Interviewer: The target is acylphosphatase.
Target sequence: MKRVRIYVSGLVQGVFYRANAQKEAQRLRVTGYVKNLHDGRVEAVIEGEDICVNKMIQWCEVGPKYARVDKVELINEHYNGEFKDFSIK
Starting antibody, each chain numbered sequentially: VH: QVQLQESGPGLVKPSETLSLTCTVSGGSVSSSGSWWGWIRQPPGKGLEWIGSIYYNGFTAYNPSLKSRVTISVDTSKNQFSLKMNSMTAADTAVYYCARTLEEDDDSGSDGAGPPFAYWGQGTLVTVSS VL: QSALTQPPSVSGAPGQRVAISCTGSSANIGPGNYVHWYQQLPRTAPKLLIYGGSKRPSGVPDRFSGSQSGTSASLVITGLQPEDEADYFCQSGDIDLFAGVFGTGTKVTVL

Backbone model:
């Protein structure tokens, strides 16, 4: 089990990034949230099995069809089991 | 409270360009996370989404109208606008501007399908010679 | 898809329950793409009634409720009142076309 916080930069807001992130997180059985930040970035917090979280990070580096991901910053955090699902904030 | 008001001509000749402006008060057109939309309704018919612009400038357009529609923002006037080329009688409708729900919410919707909570009163545009 | 499908009309007597369906494809309704509902009284702008599938904005009576499952959504009005006579539209997005989508509209008649 692990937890990561990521910040995604580029053309990532307004492109169904959060909707597709939620769909992929449900498929991978990871929990957390995805949120648009006021500075134009997307923030995600992802908890789950290490392999599943790694796959979710790989998806976030690409994003949905109309997104252009320029940079992903990753911060490892302590796993807390904080979330029941993966929500859009 | 955010308020929206459409302005522009009520009559447009066939083949000419429609130009409408939505003036925003009680809030900013640059408000983070907001979508600004144009929706029309032919008399006695349903609602048709024309297009929307996100606060960061990203635009989405109805595919059936995309070739003749432009939506833009003027931050200095706190306005957003619609231009639609090559008007025909089929484009006669009430035109609404609208803004999405403001709150940090868990609606689960993203991209071009968010809920429109704030609407202008609508302006009738008639296309006639 | 150019529109979500709704019945053209439904009717009920005062105090009764009516339901309005809204049907689309998997590109229209699903995770991250929820259904919103609008009430439109004659010669007025649409009013947001339900969002996110089931949430009510402040000021909307609790006799209005929404739900969705699969690629379909439903608006239910209980305790039907004369002032509920209006047009009702559902709305979502189309992820494939990258577009907003309205339903075909339903006229509610109170008998």
């Amino acid at each position: 089990m692990k937890r990561v916080r990521i910040y995604v930069s580029g053309l990532v807001q307004g492109v169904f990034y959060r909707a597709n992130a939620q769909k992929e997180a449900q498929r991978l059985r990871v929990t957390g949230y995805v949120k648009n930040l006021h500075d134009g970035r997307v923030e995600a917090v992802i908890e789950g099995e290490d392999i599943c979280v790694n796959k979710m990070i790989q998806w976030c580096e690409v994003g949905p069809k109309y997104a252009r991901v320029d940079k992903v910053e990753l911060i490892n955090e302590h796993y807390n089991g904080e979330f029941k699902d993966f929500s859009i904030k | 409270q955010v308020q929206l008001q459409e302005s522009g001509p009520g009559l447009v000749k066939p083949s000419e360009t429609l130009s409408l402006t939505c003036t925003v008060s009680g809030g900013s057109v640059s408000s983070s996370g907001s979508w600004w939309g144009w929706i029309r309704q032919p008399p006695g018919k349903g609602l048709e989404w024309i297009g929307s612009i996100y606060y960061n400038g990203f635009t989405a357009y109805n595919p059936s109208l995309k070739s003749r529609v432009t939506i833009s923002v003027d931050t200095s006037k706190n306005q957003f606008s619609l231009k639609m080329n090559s008007m025909t009688a089929a484009d006669t409708a009430v035109y609404y501007c609208a803004r999405t729900l403001e709150e940090d919410d868990d609606s689960g919707s993203d991209g071009a399908g968010p809920p429109f909570a704030y609407w202008g009163q609508g302006t009738l545009v008639t296309v006639s010679s | 898809q150019s529109a979500l499908t709704q019945p053209p009309s439904v009717s009920g007597a005062p105090g009764q329950r009516v339901a309005i369906s809204c049907t689309g494809s998997s590109a229209n309704i699903g995770p991250g793409n929820y259904v919103h509902w609008y009430q439109q009284l004659p010669r007025t702008a649409p009013k947001l009634l339900i969002y996110g599938g089931s949430k009510r904005p402040s000021g909307v009576p609790d006799r209005f409720s929404g739900s969705q499952s699969g690629t379909s959504a439903s608006l239910v009005i209980t305790g039907l009142q004369p002032e509920d006579e209006a047009d009702y539209f559902c709305q979502s997005g189309d992820i494939d076309l990258f577009a907003g989508v309205f339903g075909t509209g339903t006229k509610v008649t109170v008998l």
Everything we discuss, structures and outcomes alike, is computed by models, and no experiment has tested it. The first round is the heavy-chain mutation G111S, in CDR-H3. How does it fare?

Designer: It underperforms the parent in silico. Heavy-chain Gly111 only grazes the target's Gly14 and Phe16, in a loop. With Ser111 the model can't settle on a trustworthy placement, so the new contacts are unknown. One possible reason is size: even a small side chain may be too much where glycine has none.

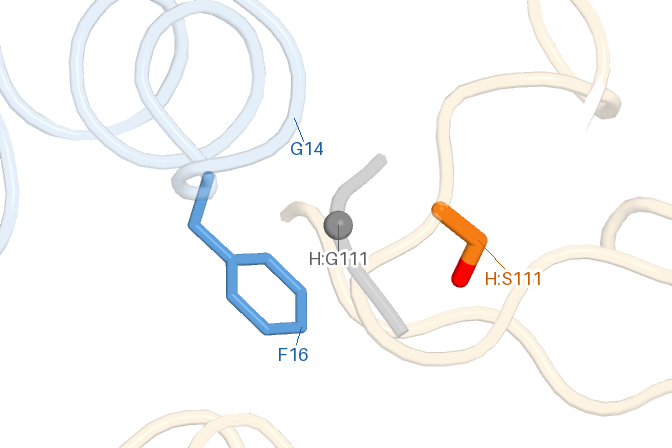
Heavy-chain G111S laid onto the earlier design's pose, with the old side chain gray, the new one orange and target residues Gly14 and Phe16 blue. The close-ups each come from a single predicted structure, whose polar contacts are dashed; the text counts only contacts that most of the models share.

Interviewer: The parent is still the starting design. What about its neighbor, heavy-chain A112F?

Designer: This one also underperforms in silico. Ala112, in CDR-H3, lightly touches the target's Phe16. Phenylalanine could in principle stack with that ring, but the model gives no reliable pose showing that it does. The bulk may simply be hard to fit here.

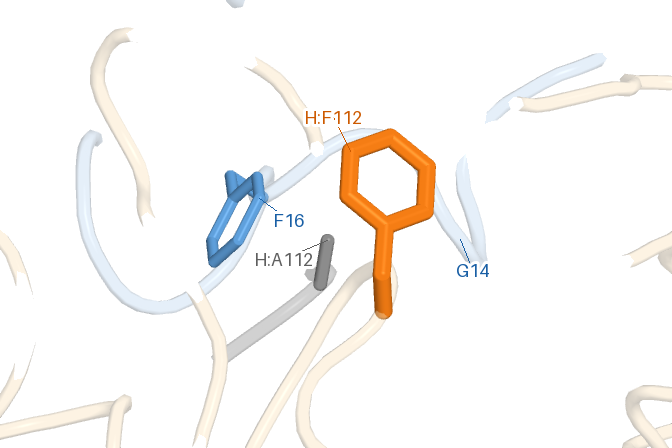
Heavy-chain A112F near target residues Gly14 and Phe16.

Interviewer: The same parent now takes two mutations together, heavy-chain S32T and D110F.

Designer: The pair underperforms in silico. Ser32, in CDR-H1, has a slight contact with the target's His38. Asp110, in CDR-H3, does far more: it forms a salt bridge with Arg18, its side chain hydrogen-bonds to the backbone of Tyr17, Arg18 and Ala19, and it packs against Phe16 and Arg18. Phenylalanine has no charge to offer Arg18, which likely hurts, but the variant's pose is uncertain and the two changes can't be separated.

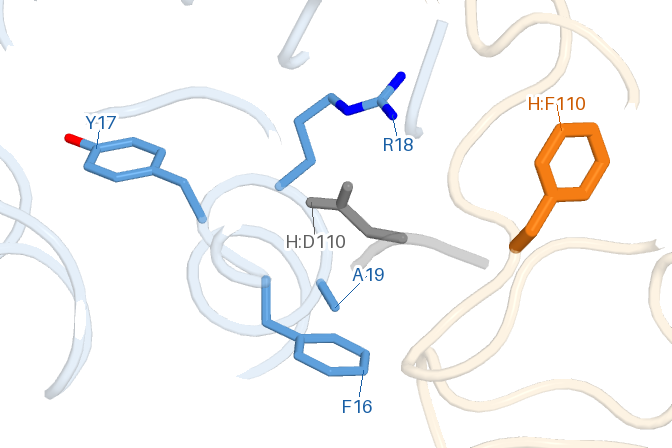
Heavy-chain D110F laid onto the earlier design's pose, with target residues Phe16, Tyr17, Arg18 and Ala19.

Interviewer: Suppose the charge stays. Heavy-chain D110E, alone, on that parent?

Designer: It underperforms in silico too. Glutamate keeps the negative charge that suits Arg18 but is one carbon longer than aspartate. That suggests size matters here as well as charge, though without a dependable pose we can't see which contacts change.

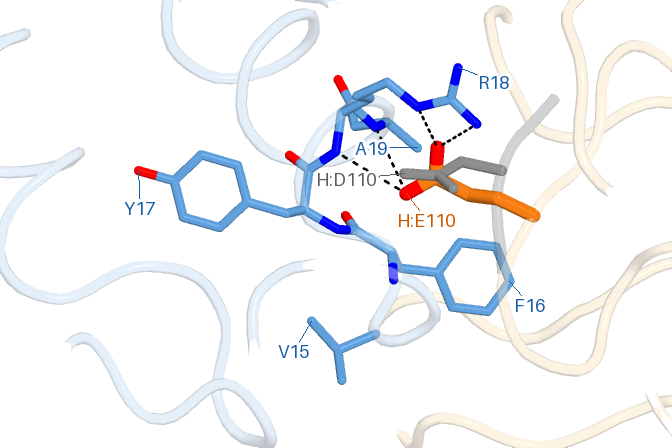
Heavy-chain D110E near target residues Val15, Phe16, Tyr17, Arg18 and Ala19.

Interviewer: Back to CDR-H1, with heavy-chain S32F on the unchanged parent.

Designer: S32F outperforms the parent in silico and becomes the new parent. Where Ser32 merely brushes His38, Phe32 packs against the target's Asn36, Leu37 and His38, at the end of a strand and the start of a loop. The likely reason is the larger nonpolar surface, which serine lacks.

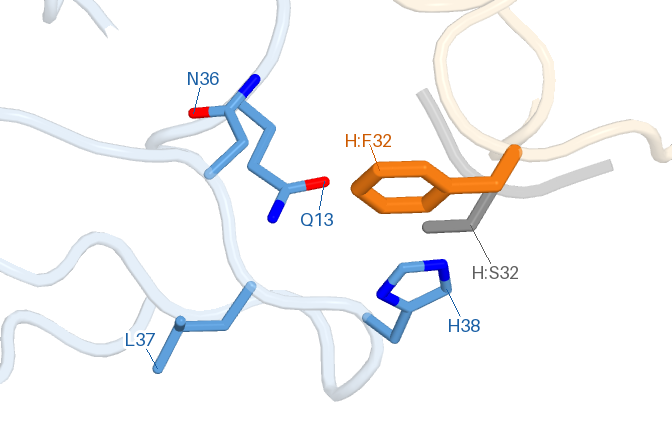
Heavy-chain S32F near target residues Gln13, Asn36, Leu37 and His38.

Interviewer: With Phe32 in place, heavy-chain Gly111 changes again, this time by G111L.

Designer: It underperforms in silico. Glycine's light touch on Gly14 and Phe16 gives way to a side chain the model can't place with confidence. Leucine is greasy and serine polar, yet both lose to glycine, which again points to size rather than polarity.

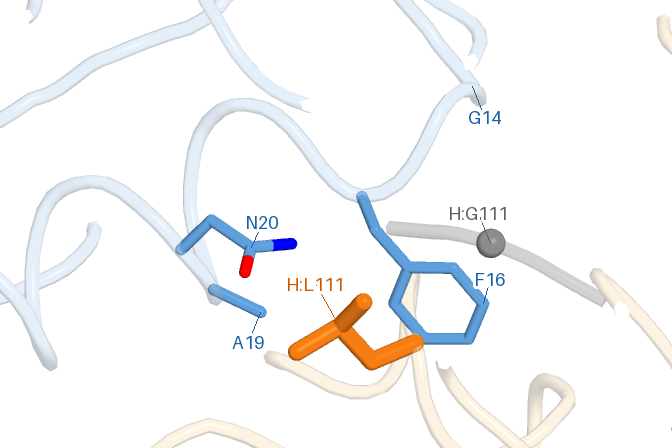
Heavy-chain G111L laid onto the earlier design's pose, with target residues Gly14, Phe16, Ala19 and Asn20.

Interviewer: Next, a pair on the Phe32 parent: heavy-chain D104Q and G111I.

Designer: Together they underperform in silico. Asp104, also in CDR-H3, sits at the edge of the target's Lys89, and glutamine removes a negative charge near that positive one. Ile111 puts a branched side chain where glycine had none. Either could contribute; the pose is too uncertain to say.

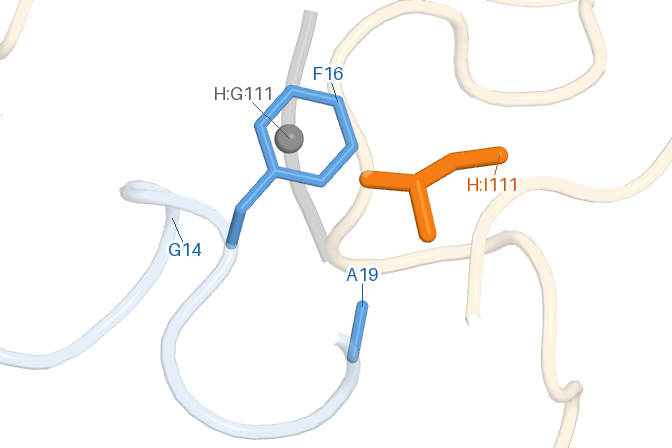
Heavy-chain G111I laid onto the earlier design's pose, with target residues Gly14, Phe16 and Ala19.

Interviewer: Another pair on the same parent, heavy-chain E103T with light-chain I95H?

Designer: In silico it performs about on par, so the parent stays. Threonine is uncharged, so Glu103's salt bridge from CDR-H3 to Arg18 disappears. In CDR-L3, His95 still packs on Phe16 as Ile95 did, and the backbone of light-chain Asp96 gains a hydrogen bond to Lys65. Gains and losses may offset each other, but the pair hides their separate effects.

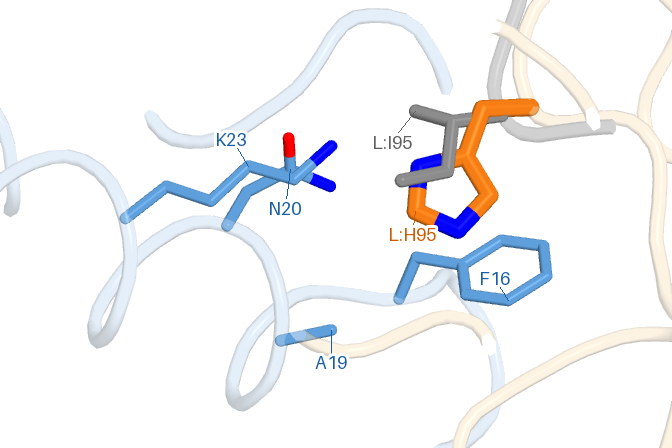
Light-chain I95H near target residues Phe16, Ala19, Asn20 and Lys23.

Interviewer: What does heavy-chain Y55A do to the Phe32 parent?

Designer: It underperforms in silico. Tyr55, in CDR-H2, hydrogen-bonds to the target's Gln13, and alanine's side chain can't. Heavy-chain Tyr54 and Asn56 pick up hydrogen bonds to Gln13, but Phe32 leaves Asn36, Leu37 and His38 for Gly40. The substitutes evidently don't make up the difference.

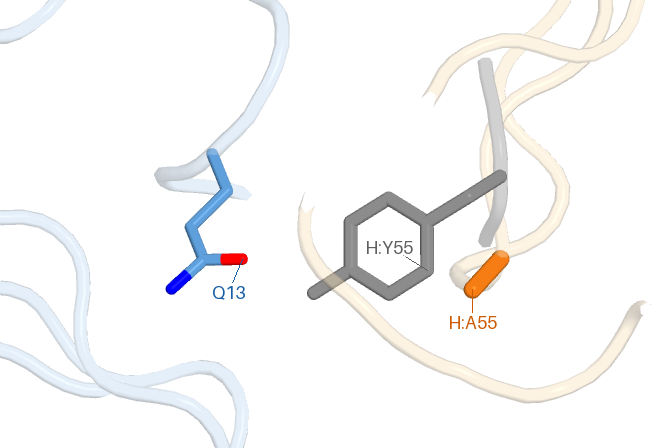
Heavy-chain Y55A near target residue Gln13.

Interviewer: Two light-chain mutations now arrive together in CDR-L3, I95F and F98L.

Designer: They outperform the parent by a wide margin in silico, and both are carried forward. Ile95 packs only on Phe16; Phe95 also reaches Ala19 and Asn20 on the helix, as a larger aromatic plausibly would. Leu98 keeps Val15, Phe16 and Tyr66 but gives up Gly14. Elsewhere, heavy-chain Tyr54 hydrogen-bonds to Asn36, light-chain Pro31 packs on Lys23 and Tyr34 on Gln22, while a backbone hydrogen bond between heavy-chain Asp110 and Phe16 is lost. The credit belongs to the pair.

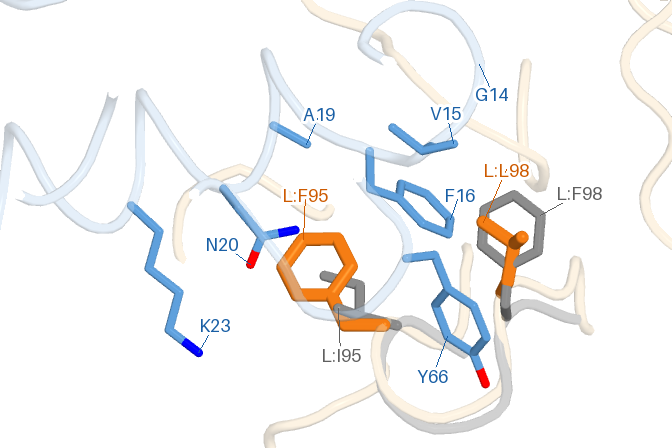
Light-chain I95F and F98L near target residues Gly14, Val15, Phe16, Ala19, Asn20, Lys23 and Tyr66.

Interviewer: On that new parent, heavy-chain G108N combines with light-chain F95Y.

Designer: The combination underperforms by a wide margin in silico. Gly108, in CDR-H3, makes slight contact with the target's Ile88, and Asn108 holds no steady contact at all. Tyr95 keeps Phe16 and Ala19 but loses Asn20, and light-chain Tyr34 no longer packs on Gln22. Asp110 regains its backbone bond with Phe16. These shifts look too small to explain so large a drop, and neither mutation can be blamed alone.

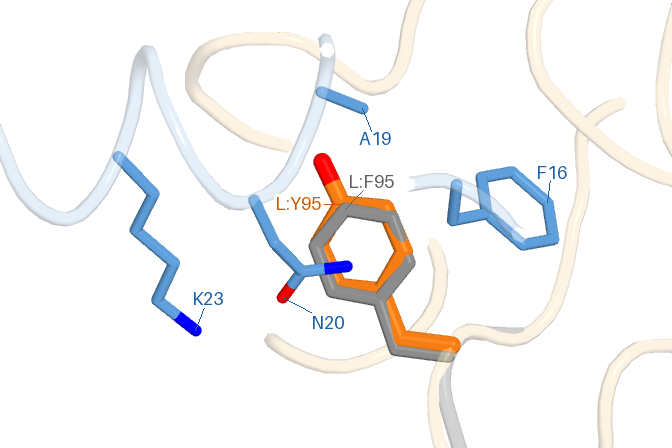
Light-chain F95Y near target residues Phe16, Ala19, Asn20 and Lys23.

Interviewer: Heavy-chain Asp110 comes up again, with D110Y on the parent carrying Phe32, Phe95 and Leu98.

Designer: D110Y falls far short of the parent, underperforming in silico. The salt bridge with Arg18, the hydrogen bonds to the backbone of Tyr17, Arg18 and Ala19, and the packing all vanish, and Tyr110 finds no steady contact. Light-chain Phe95 also loses Phe16. An uncharged side chain can't replace the bridge to Arg18, which is the likeliest reason.

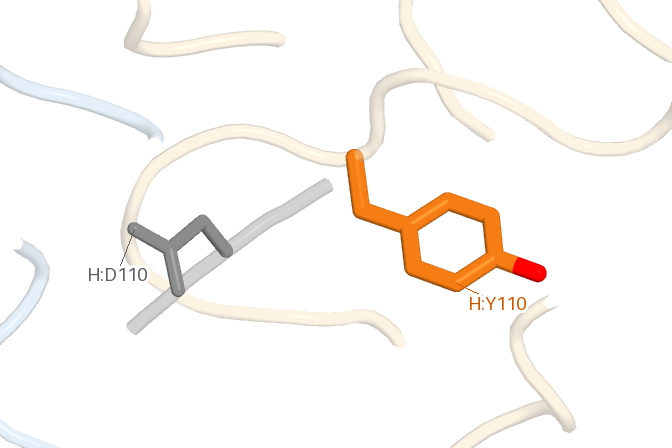
Heavy-chain D110Y, with the old binder laid onto the new pose; no target residue is close enough to be drawn.

Interviewer: And heavy-chain G108R, by itself, on that parent?

Designer: It outperforms the parent by a wide margin in silico and is carried forward. Curiously, Arg108 touches Ile88 as lightly as Gly108 did. The new contacts come from its CDR-H3 neighbors: Asp105 packs on Lys89, and Ser107 forms a backbone-to-backbone hydrogen bond with Ile88. Any benefit is therefore probably indirect, through the loop, and the contacts don't fully explain it.

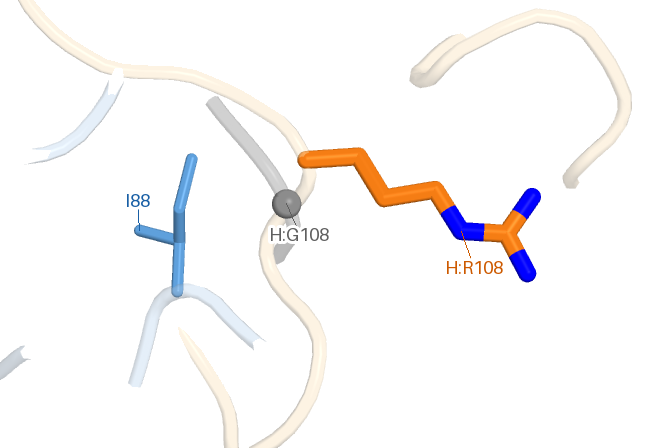
Heavy-chain G108R near target residue Ile88.

Interviewer: Arg108 joins the parent. Then light-chain S26E, in CDR-L1?

Designer: It performs on par in silico, so the parent is kept. Ser26 is at the fringe of the target's Lys23, and Glu26 stays there. The opposite charges could attract, but with so slight a contact the effect seems negligible.

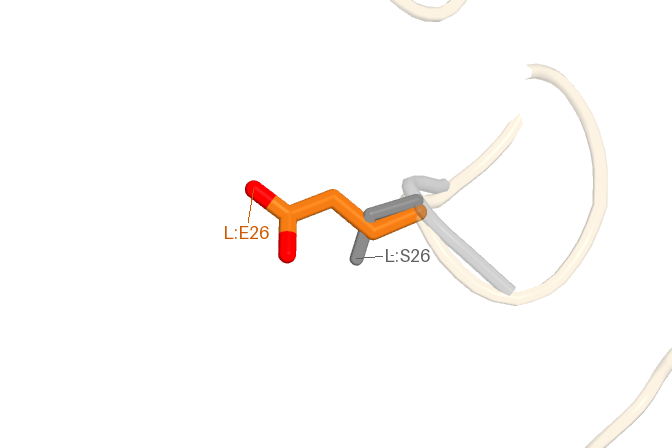
Light-chain S26E; no target residue is close enough to be drawn.

Interviewer: Heavy-chain Tyr55 is revisited with Y55I.

Designer: It underperforms in silico, and by a wide margin. As with alanine, the hydrogen bond to Gln13 goes, because isoleucine's side chain is nonpolar. Also lost are hydrogen bonds from Tyr54 to Asn36, Ser107 to Ile88 and light-chain Tyr34 to Gln22. In return, heavy-chain Glu103 hydrogen-bonds to Asn36, light-chain Pro31 packs on Gln26 and the backbone of light-chain Gly32 bonds to Gln22.

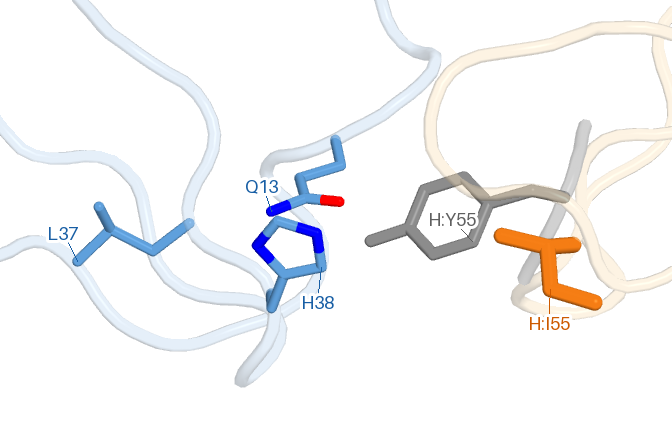
Heavy-chain Y55I near target residues Gln13, Leu37 and His38.

Interviewer: What happens with heavy-chain G113D, on the same parent?

Designer: G113D underperforms the parent by a wide margin in silico. Gly113, in CDR-H3, skims Phe16, and Asp113 does no more. Around it, Asp105 loses Lys89, Ser107 loses Ile88 and Asp110 stops packing on Phe16, while Ala112 packs on Phe16 and light-chain Phe95 on Lys23. A bulkier, charged residue beside an aromatic ring is probably a poor match.

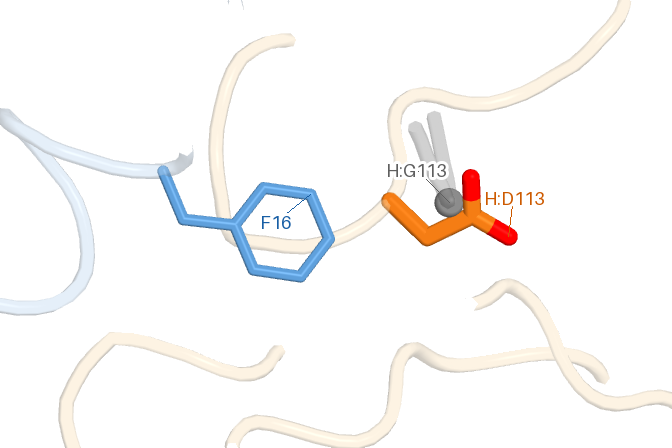
Heavy-chain G113D near target residue Phe16.

Interviewer: Which design stands as the overall best?

Designer: The parent with heavy-chain S32F and G108R plus light-chain I95F and F98L, which outperforms the start by a wide margin in silico.
Final design: VH: QVQLQESGPGLVKPSETLSLTCTVSGGSVSSFGSWWGWIRQPPGKGLEWIGSIYYNGFTAYNPSLKSRVTISVDTSKNQFSLKMNSMTAADTAVYYCARTLEEDDDSRSDGAGPPFAYWGQGTLVTVSS VL: QSALTQPPSVSGAPGQRVAISCTGSSANIGPGNYVHWYQQLPRTAPKLLIYGGSKRPSGVPDRFSGSQSGTSASLVITGLQPEDEADYFCQSGDFDLLAGVFGTGTKVTVL

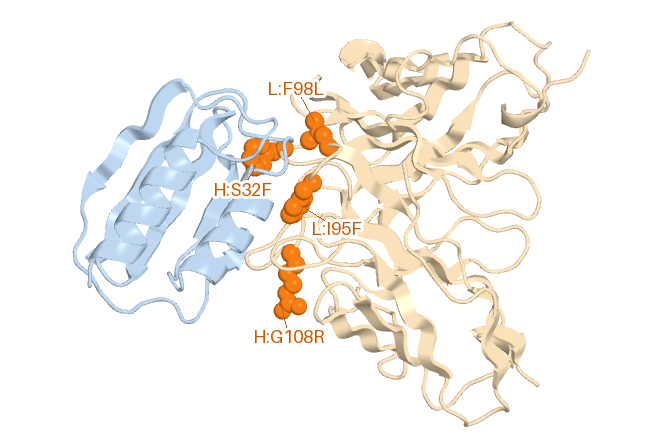
The whole final complex, target pale blue and binder pale orange, with the side chains that differ from the start as orange spheres.

Interviewer: So what does this target want from a binder?

Designer: The predictions favor an acid of the right size facing Arg18: heavy-chain Asp110 beats glutamate and tyrosine, and phenylalanine fails there alongside S32T. They favor a hydrogen-bonding tyrosine at heavy-chain 55 for Gln13, since alanine and isoleucine both do worse. A large aromatic at heavy-chain 32 suits Asn36, Leu37 and His38.

Around Phe16, nonpolar side chains look best, with light-chain Phe95 and Leu98 favored as a pair. Tyrosine at 95 is doubtful, having been seen only with G108N. Arginine at heavy-chain 108 is favored, though its own contact doesn't show why.

What to avoid is bulk in the tight stretch of CDR-H3: glycine is preferred at 111 and 113, and alanine over phenylalanine at 112. Light-chain 26, at the edge, seems to matter little. Heavy-chain Trp35, Tyr54 and Phe58 also pack against the target's Gly14 loop in the final model, but no round varies them, so their importance remains an assumption.